# Side-chain swaps in a nanobody against a Sphingomonadales urease

The starting design is a 121-residue nanobody (VHH) that sits across helices and loops of a urease from Sphingomonadales. The target sequence may represent one domain of that protein.

Target: MIVTALTLLFAAQAAALGEDYPPCDQEKADQGIQSAMNICAYNDYRKADADLNATWKKAAANAKAIDADADTSQFAELLASQRAWLAYRDAQCELETNRYLGGSIMPLVRANCLESMTEKRTAELNKYLEFPN

Starting design: QVQLQESGGGVVGPGGSLRLACAFSGRTSSRLFIAWFRQTPGEERDFVAAIFWIGGSASYGDFVEGRFTITRDNAKNTVNLQMNFLKPEDTADYYCAALEFIKGRPLTFYWGQGTQVTVSS

Co-folded model of the target and the binder:
Amino acid sequence: MIVTALTLLFAAQAAALGEDYPPCDQEKADQGIQSAMNICAYNDYRKADADLNATWKKAAANAKAIDADADTSQFAELLASQRAWLAYRDAQCELETNRYLGGSIMPLVRANCLESMTEKRTAELNKYLEFPN
Amino acid sequence: QVQLQESGGGVVGPGGSLRLACAFSGRTSSRLFIAWFRQTPGEERDFVAAIFWIGGSASYGDFVEGRFTITRDNAKNTVNLQMNFLKPEDTADYYCAALEFIKGRPLTFYWGQGTQVTVSS
């Protein structure tokens, strides 16, 4: 149930952002076309999200292997940490974005926040993976 | 790294107009917005308008309702906020800000010192 709920959350985000999301036109974004800047920033977040999901799979598998060998609950603790982080990321990025209520810059601000926080989390999970057991 | 200086604030009657200017200097990235925020005592800063420095695209907060126009002067490194049909509710300190969007980094802000706009009721 806990693993399934987290998997569904990531899968729902991936499906909403899926393969049909517009490609980044970097030339138009560099020219200052707002919609292109928004699209390119969101694609940067999509890459960060994919990297996080890949790193999460490794971290989860590592925690489960430790639990199976040592009869511990490391995966449950890791999952709880990841769910708390996800809720925090989404709330924080909404808080930052709402400063610009009504503005066409809002998607850019949101994507930048999501991308930067997601990259930071991937680094934290890599540190978890480097910890000797 | 970016220095900002506002000017053009003052006192005006309801329905009047003012033009604010923001001069900036220093090193900037290619993804720089110059923005205006406003603040009344005891409240958070409210978003007024932003302009993409290189491309000139503009964004406005909901309360602006077509009354304000943000423009840029590339030659003078300035951004202007033309404020028309001013209301007493527009009375605030108006701050210029530079917003830098750098891939992989949190949004970076540089703030000016503010200029007071008073719309007498």

All structures and changes in binding described here are computed predictions, not experimental observations. Residues are numbered sequentially along each chain, not by an antibody scheme.

The binder's Phe33 in CDR1 and Phe101 in CDR3 together cover a largely hydrophobic patch made of target Met37, Ile105, Leu108, Val109 and Asn112. Binder Leu99 and the framework residues Phe37 and Phe47 gather around target Tyr100. In CDR2, Phe52 rests against target Gly32 and Met37, while Ser57 and Ser59 form hydrogen bonds. CDR3 adds backbone hydrogen bonds and a salt bridge from Lys103 to target Asp44.

Each variant carries one or more swaps in the binder and is compared with the baseline, the best design up to that point.

## Arg31Lys and Gly104Phe

The variant combining Arg31Lys and Gly104Phe ranks worse than the starting design. Binder Arg31 in CDR1 only grazes target Gln26, whereas the backbone of Gly104 in CDR3 hydrogen-bonds to target Glu115. Lysine conserves the charge, but phenylalanine puts a large ring where there was no side chain. The variant has no reliable modelled placement, and this pairing cannot separate the two effects.

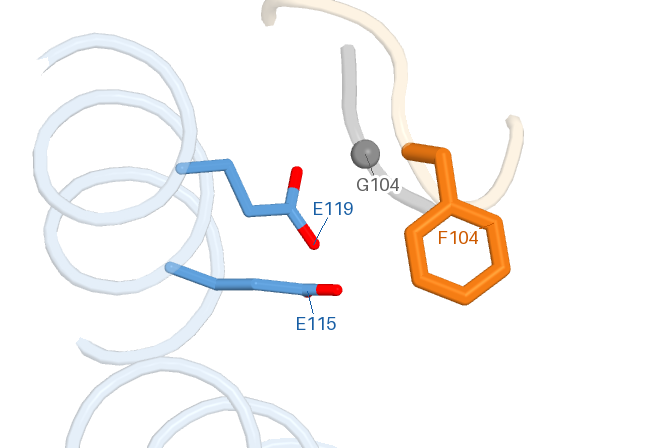
Gly104Phe is shown with target Glu115 and Glu119, with the old side chain in gray, the new one in orange and target residues in blue. Here and below, any dashes link polar atoms that lie close in one sampled model; only those that persist from model to model count as bonds in the text.

## Ser57Gly and Phe101Tyr

Pairing Ser57Gly with Phe101Tyr gives a predicted loss. In the baseline, binder Ser57 hydrogen-bonds to the backbone of target Gly32, and binder Phe101 lies against target Ile105, Leu108, Val109 and Asn112. One swap removes a hydroxyl from a polar contact, and the other adds one in mostly nonpolar surroundings. Either could be costly, but the new contacts are too uncertain to tell.

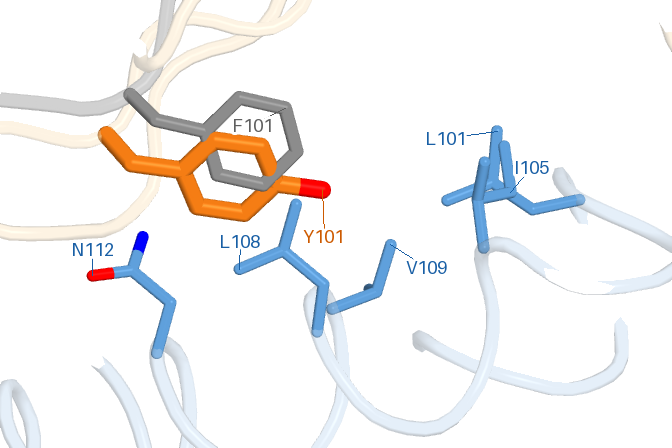
Phe101Tyr appears with target Leu101, Ile105, Leu108, Val109 and Asn112.

## Pro106Gly

With Pro106Gly, the nanobody is expected to be a weaker binder. This CDR3 proline makes only marginal contact with target Asn112 and Ser116, and the glycine variant cannot be placed with confidence. Proline restricts the backbone while glycine frees it, so the loss may reflect a loop less able to hold its binding shape.

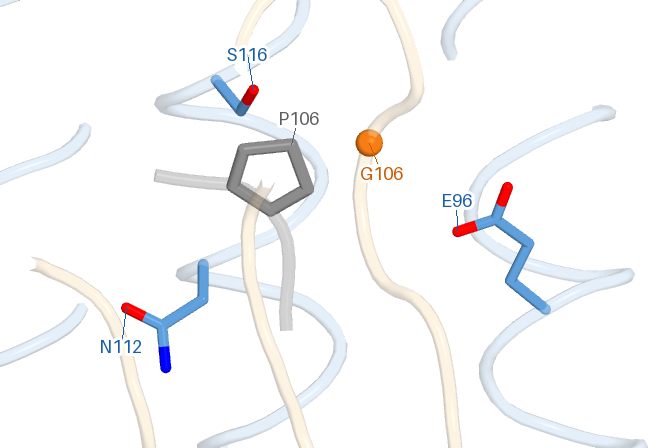
Pro106Gly is drawn beside target Glu96, Asn112 and Ser116.

## Gly55Ser and Leu107Tyr

Together, Gly55Ser and Leu107Tyr rank worse. Binder Gly55 in CDR2 brushes target Gln31 and Gly32, and binder Leu107 in CDR3 lightly touches target Tyr100 and Asn112. Both swaps add bulk and a hydroxyl, which these sites may not accommodate. Without a dependable structure of the variant, the cause remains open.

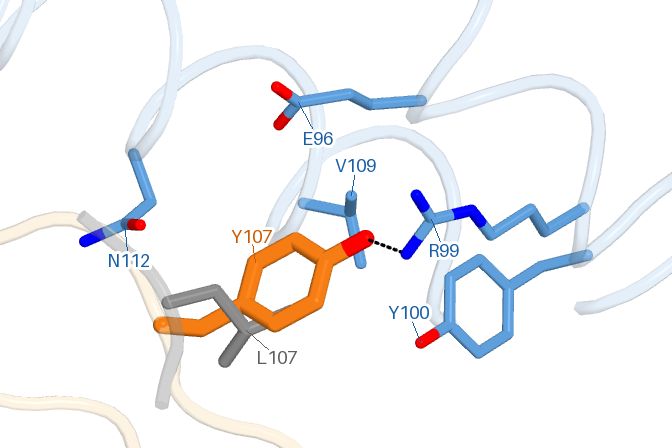
Leu107Tyr is shown with target Glu96, Arg99, Tyr100, Val109 and Asn112.

## Lys103Tyr

A predicted loss follows from Lys103Tyr. The binder's lysine lies against target Asp44 and forms a salt bridge with it. Tyrosine can donate a hydrogen bond but offers the carboxylate no positive charge. Losing that ion pair is a plausible explanation, although the position of the tyrosine is uncertain.

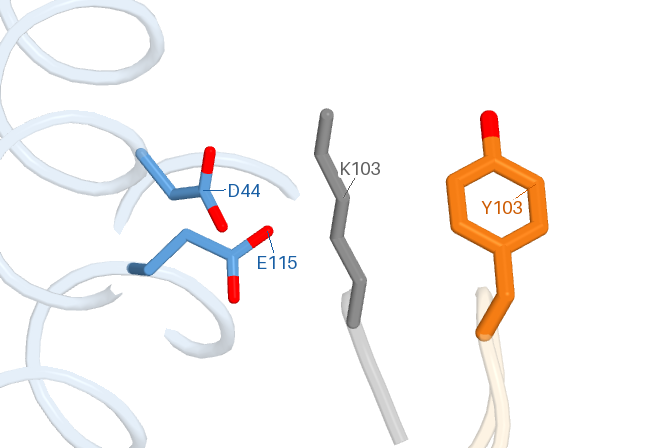
Lys103Tyr, laid onto the earlier design's pose, appears with target Asp44 and Glu115.

## Gly104Phe

On its own, Gly104Phe ranks worse, so Arg31Lys is not needed to produce a loss. The model gives no trustworthy view of whether the backbone hydrogen bond to target Glu115 survives. Glycine may suit this part of CDR3 because it fits tight spaces and adopts backbone angles that other residues resist.

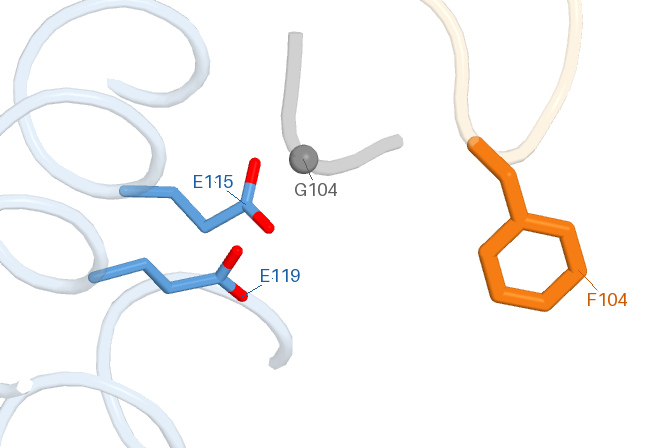
Gly104Phe is overlaid on the earlier design's pose, near target Glu115 and Glu119.

## Phe33Leu

The Phe33Leu variant is expected to be a weaker binder. The original CDR1 ring contacts target Met37, Ile105 and Leu108, while the leucine's contacts cannot be established. Leucine is also hydrophobic but is smaller and lacks a flat face, which suggests that this patch calls for a particular shape as well as nonpolar character.

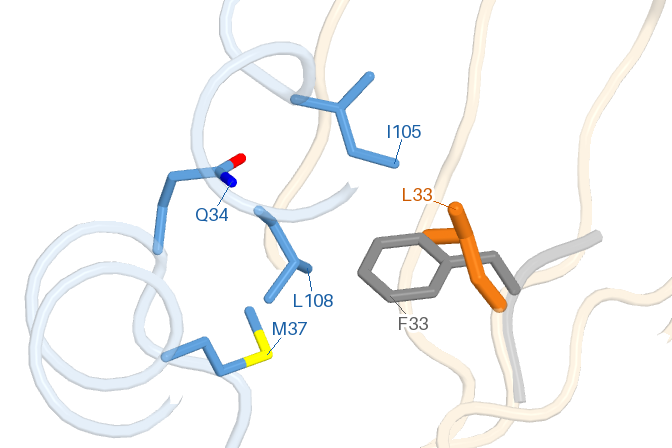
Phe33Leu is drawn with target Gln34, Met37, Ile105 and Leu108.

## Lys103Met

Lys103Met brings a predicted loss, leaving the starting design as the baseline. Methionine resembles lysine in being long and flexible, but it cannot form the salt bridge to target Asp44. Although no clear binding arrangement emerges, losses with both methionine and tyrosine point to charge as the useful property at binder position 103.

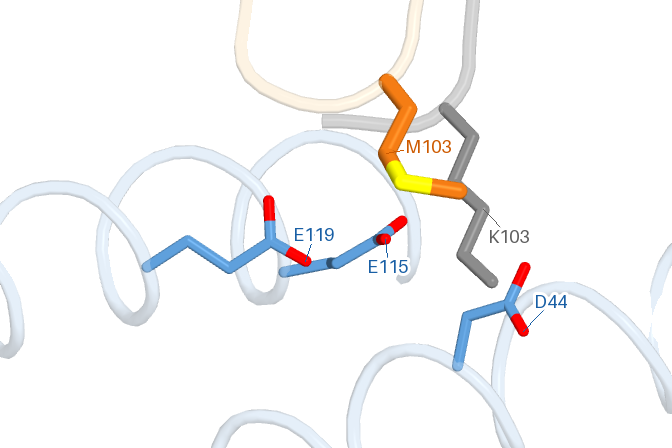
Lys103Met appears alongside target Asp44, Glu115 and Glu119.

## Phe109His

Phe109His ranks far better and becomes the new baseline. The phenylalanine at this CDR3 position only skims target Arg99 and Tyr100, whereas histidine forms a hydrogen bond to that tyrosine. Nearby, binder Leu107 now settles against target Tyr100 and Val109.

Histidine keeps a flat ring but adds nitrogens that can donate or accept hydrogen bonds. The large predicted gain probably combines this directed contact with the closer fit of the leucine, showing how a swap can act beyond its own side chain.

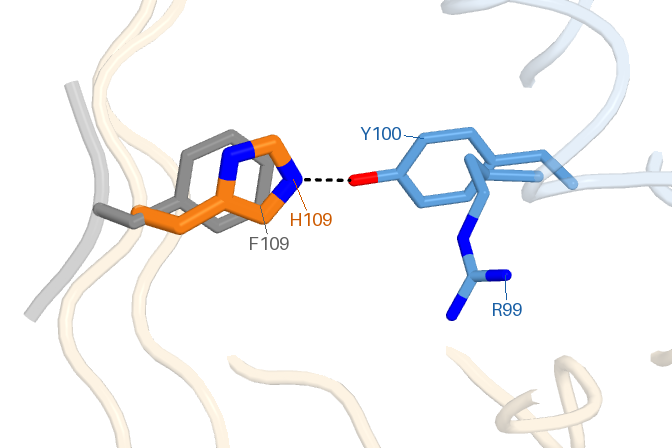
Phe109His is shown with target Arg99 and Tyr100.

## Gly104Gln and Leu107Gly

Adding Gly104Gln and Leu107Gly to the new baseline produces a large predicted loss. The first swap puts a side chain on the residue whose backbone bonds to target Glu115. The second deletes the side chain that now rests on target Tyr100 and Val109. Crowding and lost packing could both contribute, but the variant is not reliably positioned and neither swap is isolated.

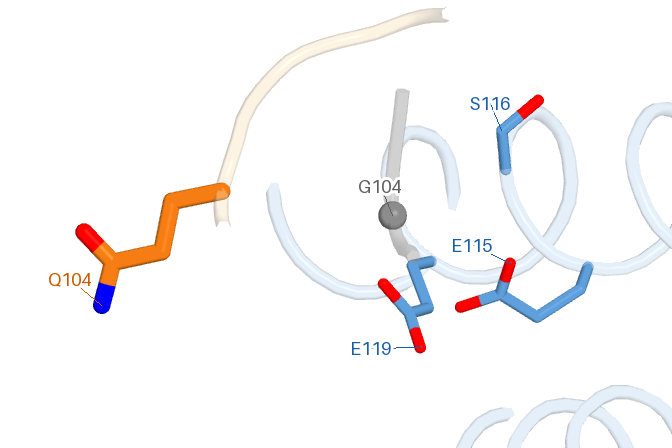
Gly104Gln, superimposed on the earlier design's pose, is drawn with target Glu115, Ser116 and Glu119.

## Leu99Lys

With Leu99Lys, the design is expected to be a far weaker binder. Binder Leu99 in CDR3 belongs to the hydrophobic cluster around target Tyr100. Where the lysine would lie is unresolved, but a charged group in this setting would probably give up water without finding a compensating partner.

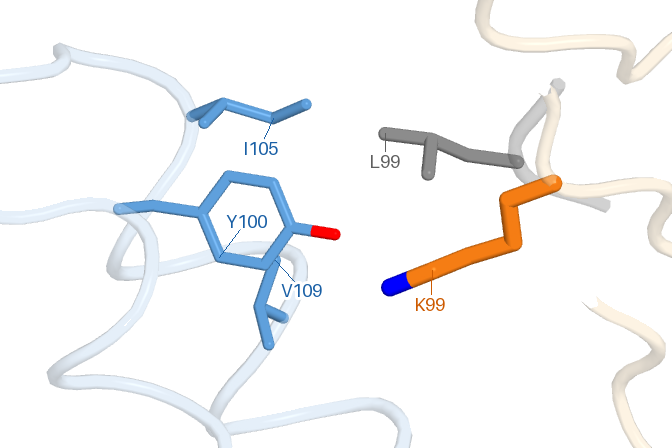
Leu99Lys is laid onto the earlier design's pose, with target Tyr100, Ile105 and Val109.

## Ser59Asn and Arg105Lys

The combination of Ser59Asn and Arg105Lys yields a predicted gain, and both swaps join Phe109His in the baseline. Binder Ser59 hydrogen-bonds to target Ser104 and to the backbone of target Ser104 and Ile105. Asparagine instead fits against target Gly103, Ser104 and Ile105. Binder Lys105 keeps the backbone hydrogen bond that arginine makes to target Asn112, while framework Asp62 loses its packing against target Gly102.

Asparagine may match the contour of the target loop better, but the contacts do not readily explain the gain, and neither swap can take sole credit.

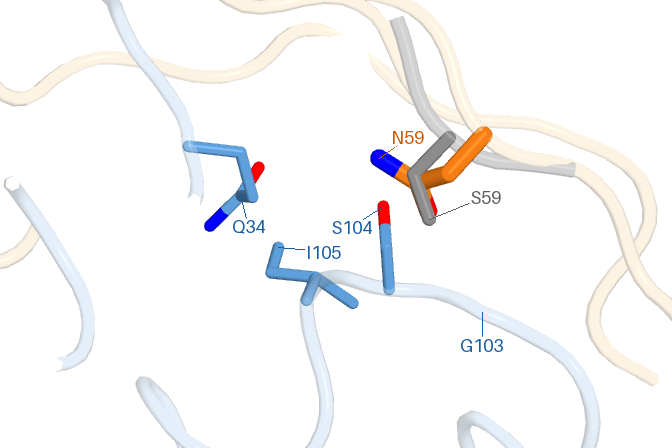
Ser59Asn appears with target Gln34, Gly103, Ser104 and Ile105.

## Phe101Pro

The Phe101Pro variant ranks worse. The binder's phenylalanine spans target Ile105, Leu108, Val109 and Asn112, whereas proline reaches only Asn112. Its small ring folds back onto the backbone, so the likely cost is leaving the hydrophobic face of the target helix less well covered.

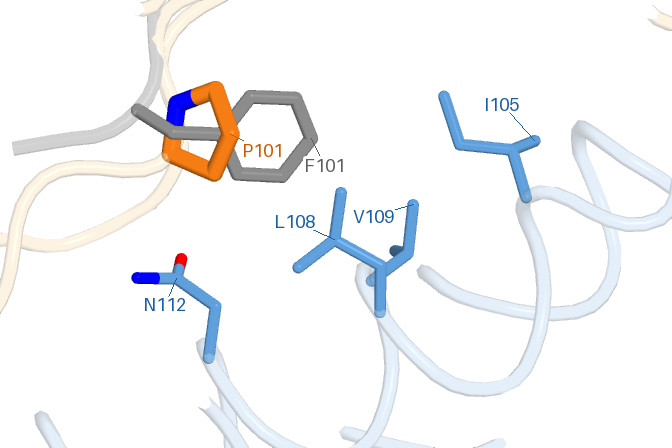
Phe101Pro is drawn beside target Ile105, Leu108, Val109 and Asn112.

## Arg31His and Gly104Tyr

A large predicted loss accompanies Arg31His with Gly104Tyr. In the baseline, binder Arg31 scarcely reaches target Gln26, and the binder's Gly104 backbone bonds to target Glu115. The variant's own contacts are indeterminate. Its result agrees with the other replacements of this glycine, suggesting little tolerance for a bulky side chain, though the histidine may also contribute.

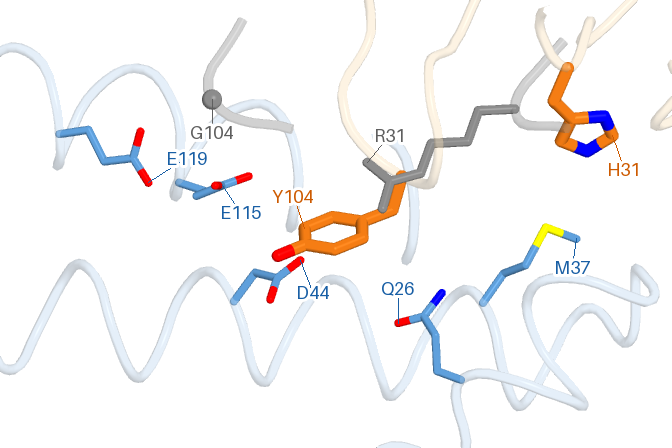
Gly104Tyr and Arg31His, overlaid on the earlier design's pose, are shown with target Gln26, Met37, Asp44, Glu115 and Glu119.

## Ile54His

The Ile54His variant is expected to be a stronger binder, and the swap is carried forward. The CDR2 isoleucine makes glancing contact with target Asp30, and histidine has no persistent contact with the target. Direct contacts therefore do not explain the gain. A more polar residue may simply suit this edge of the interface, near an acidic side chain.

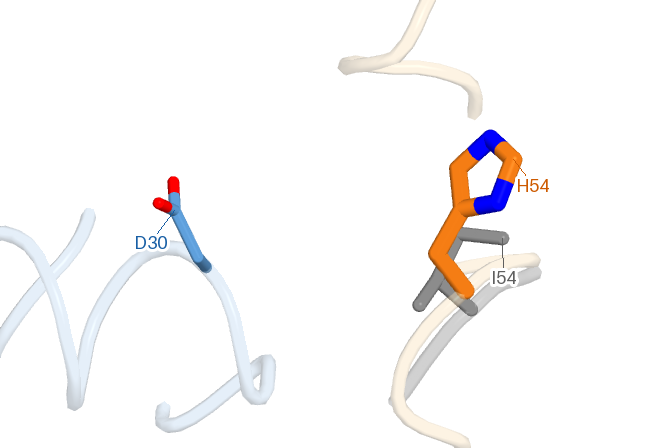
Ile54His is shown with target Asp30.

## Phe101Tyr

Made alone, Phe101Tyr ranks far worse than the baseline. The binder's tyrosine retains contact with target Leu108 but loses the phenylalanine's contacts with target Ile105, Val109 and Asn112. The added hydroxyl may be hard to fit or bury here, displacing the ring. As with proline, reduced coverage of the helix goes with a predicted loss.

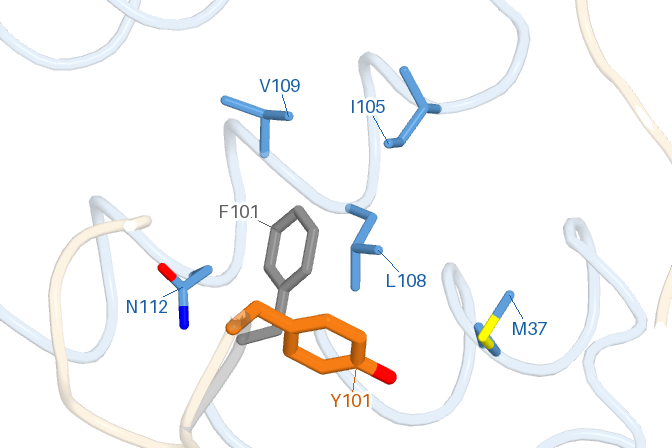
Phe101Tyr appears with target Met37, Ile105, Leu108, Val109 and Asn112.

## The final design

The best design carries Ile54His, Ser59Asn, Arg105Lys and Phe109His. It ranks far better than the starting design, and its interface is predicted with moderate confidence. In this model, binder Arg31 also forms a salt bridge with target Asp30.

Final design: QVQLQESGGGVVGPGGSLRLACAFSGRTSSRLFIAWFRQTPGEERDFVAAIFWHGGSANYGDFVEGRFTITRDNAKNTVNLQMNFLKPEDTADYYCAALEFIKGKPLTHYWGQGTQVTVSS

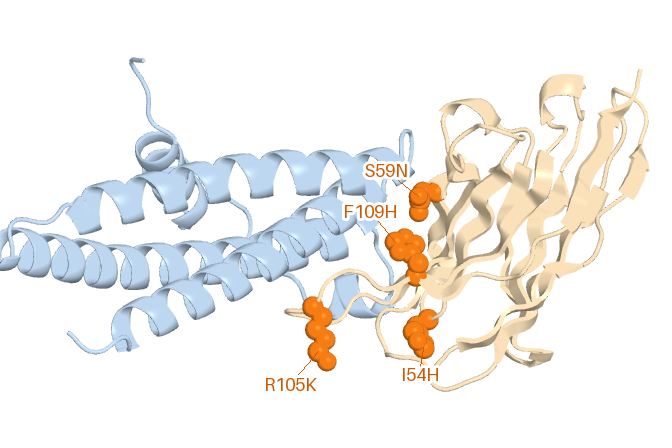
The whole final complex shows the target in pale blue and the binder in pale orange, with side chains that differ from the start as orange spheres.

## What this target wants from a binder

The predictions favor a hydrophobic center with well-placed polar contacts around it. Phenylalanines at binder positions 33 and 101 cover the patch formed by target Met37, Ile105, Leu108 and Val109. Target Tyr100 is met by binder Phe37, Phe47, Leu99 and Leu107, although the two framework residues are untested. A hydrogen-bonding histidine at binder position 109 completes this cluster and gives the largest predicted gain.

Along CDR3, the predictions favor a positive side chain at 103 opposite target Asp44, glycine at 104 and proline at 106. They also favor histidine at binder position 54, for unclear reasons, and binder Asn59 with Lys105, which are supported only as a pair.

The swaps to avoid in the binder, on this computed evidence, are those that shrink the rings at 33 or 101, add a hydroxyl at 101, bring a positive charge to 99, neutralize 103, add bulk at 104 or loosen the backbone at 106.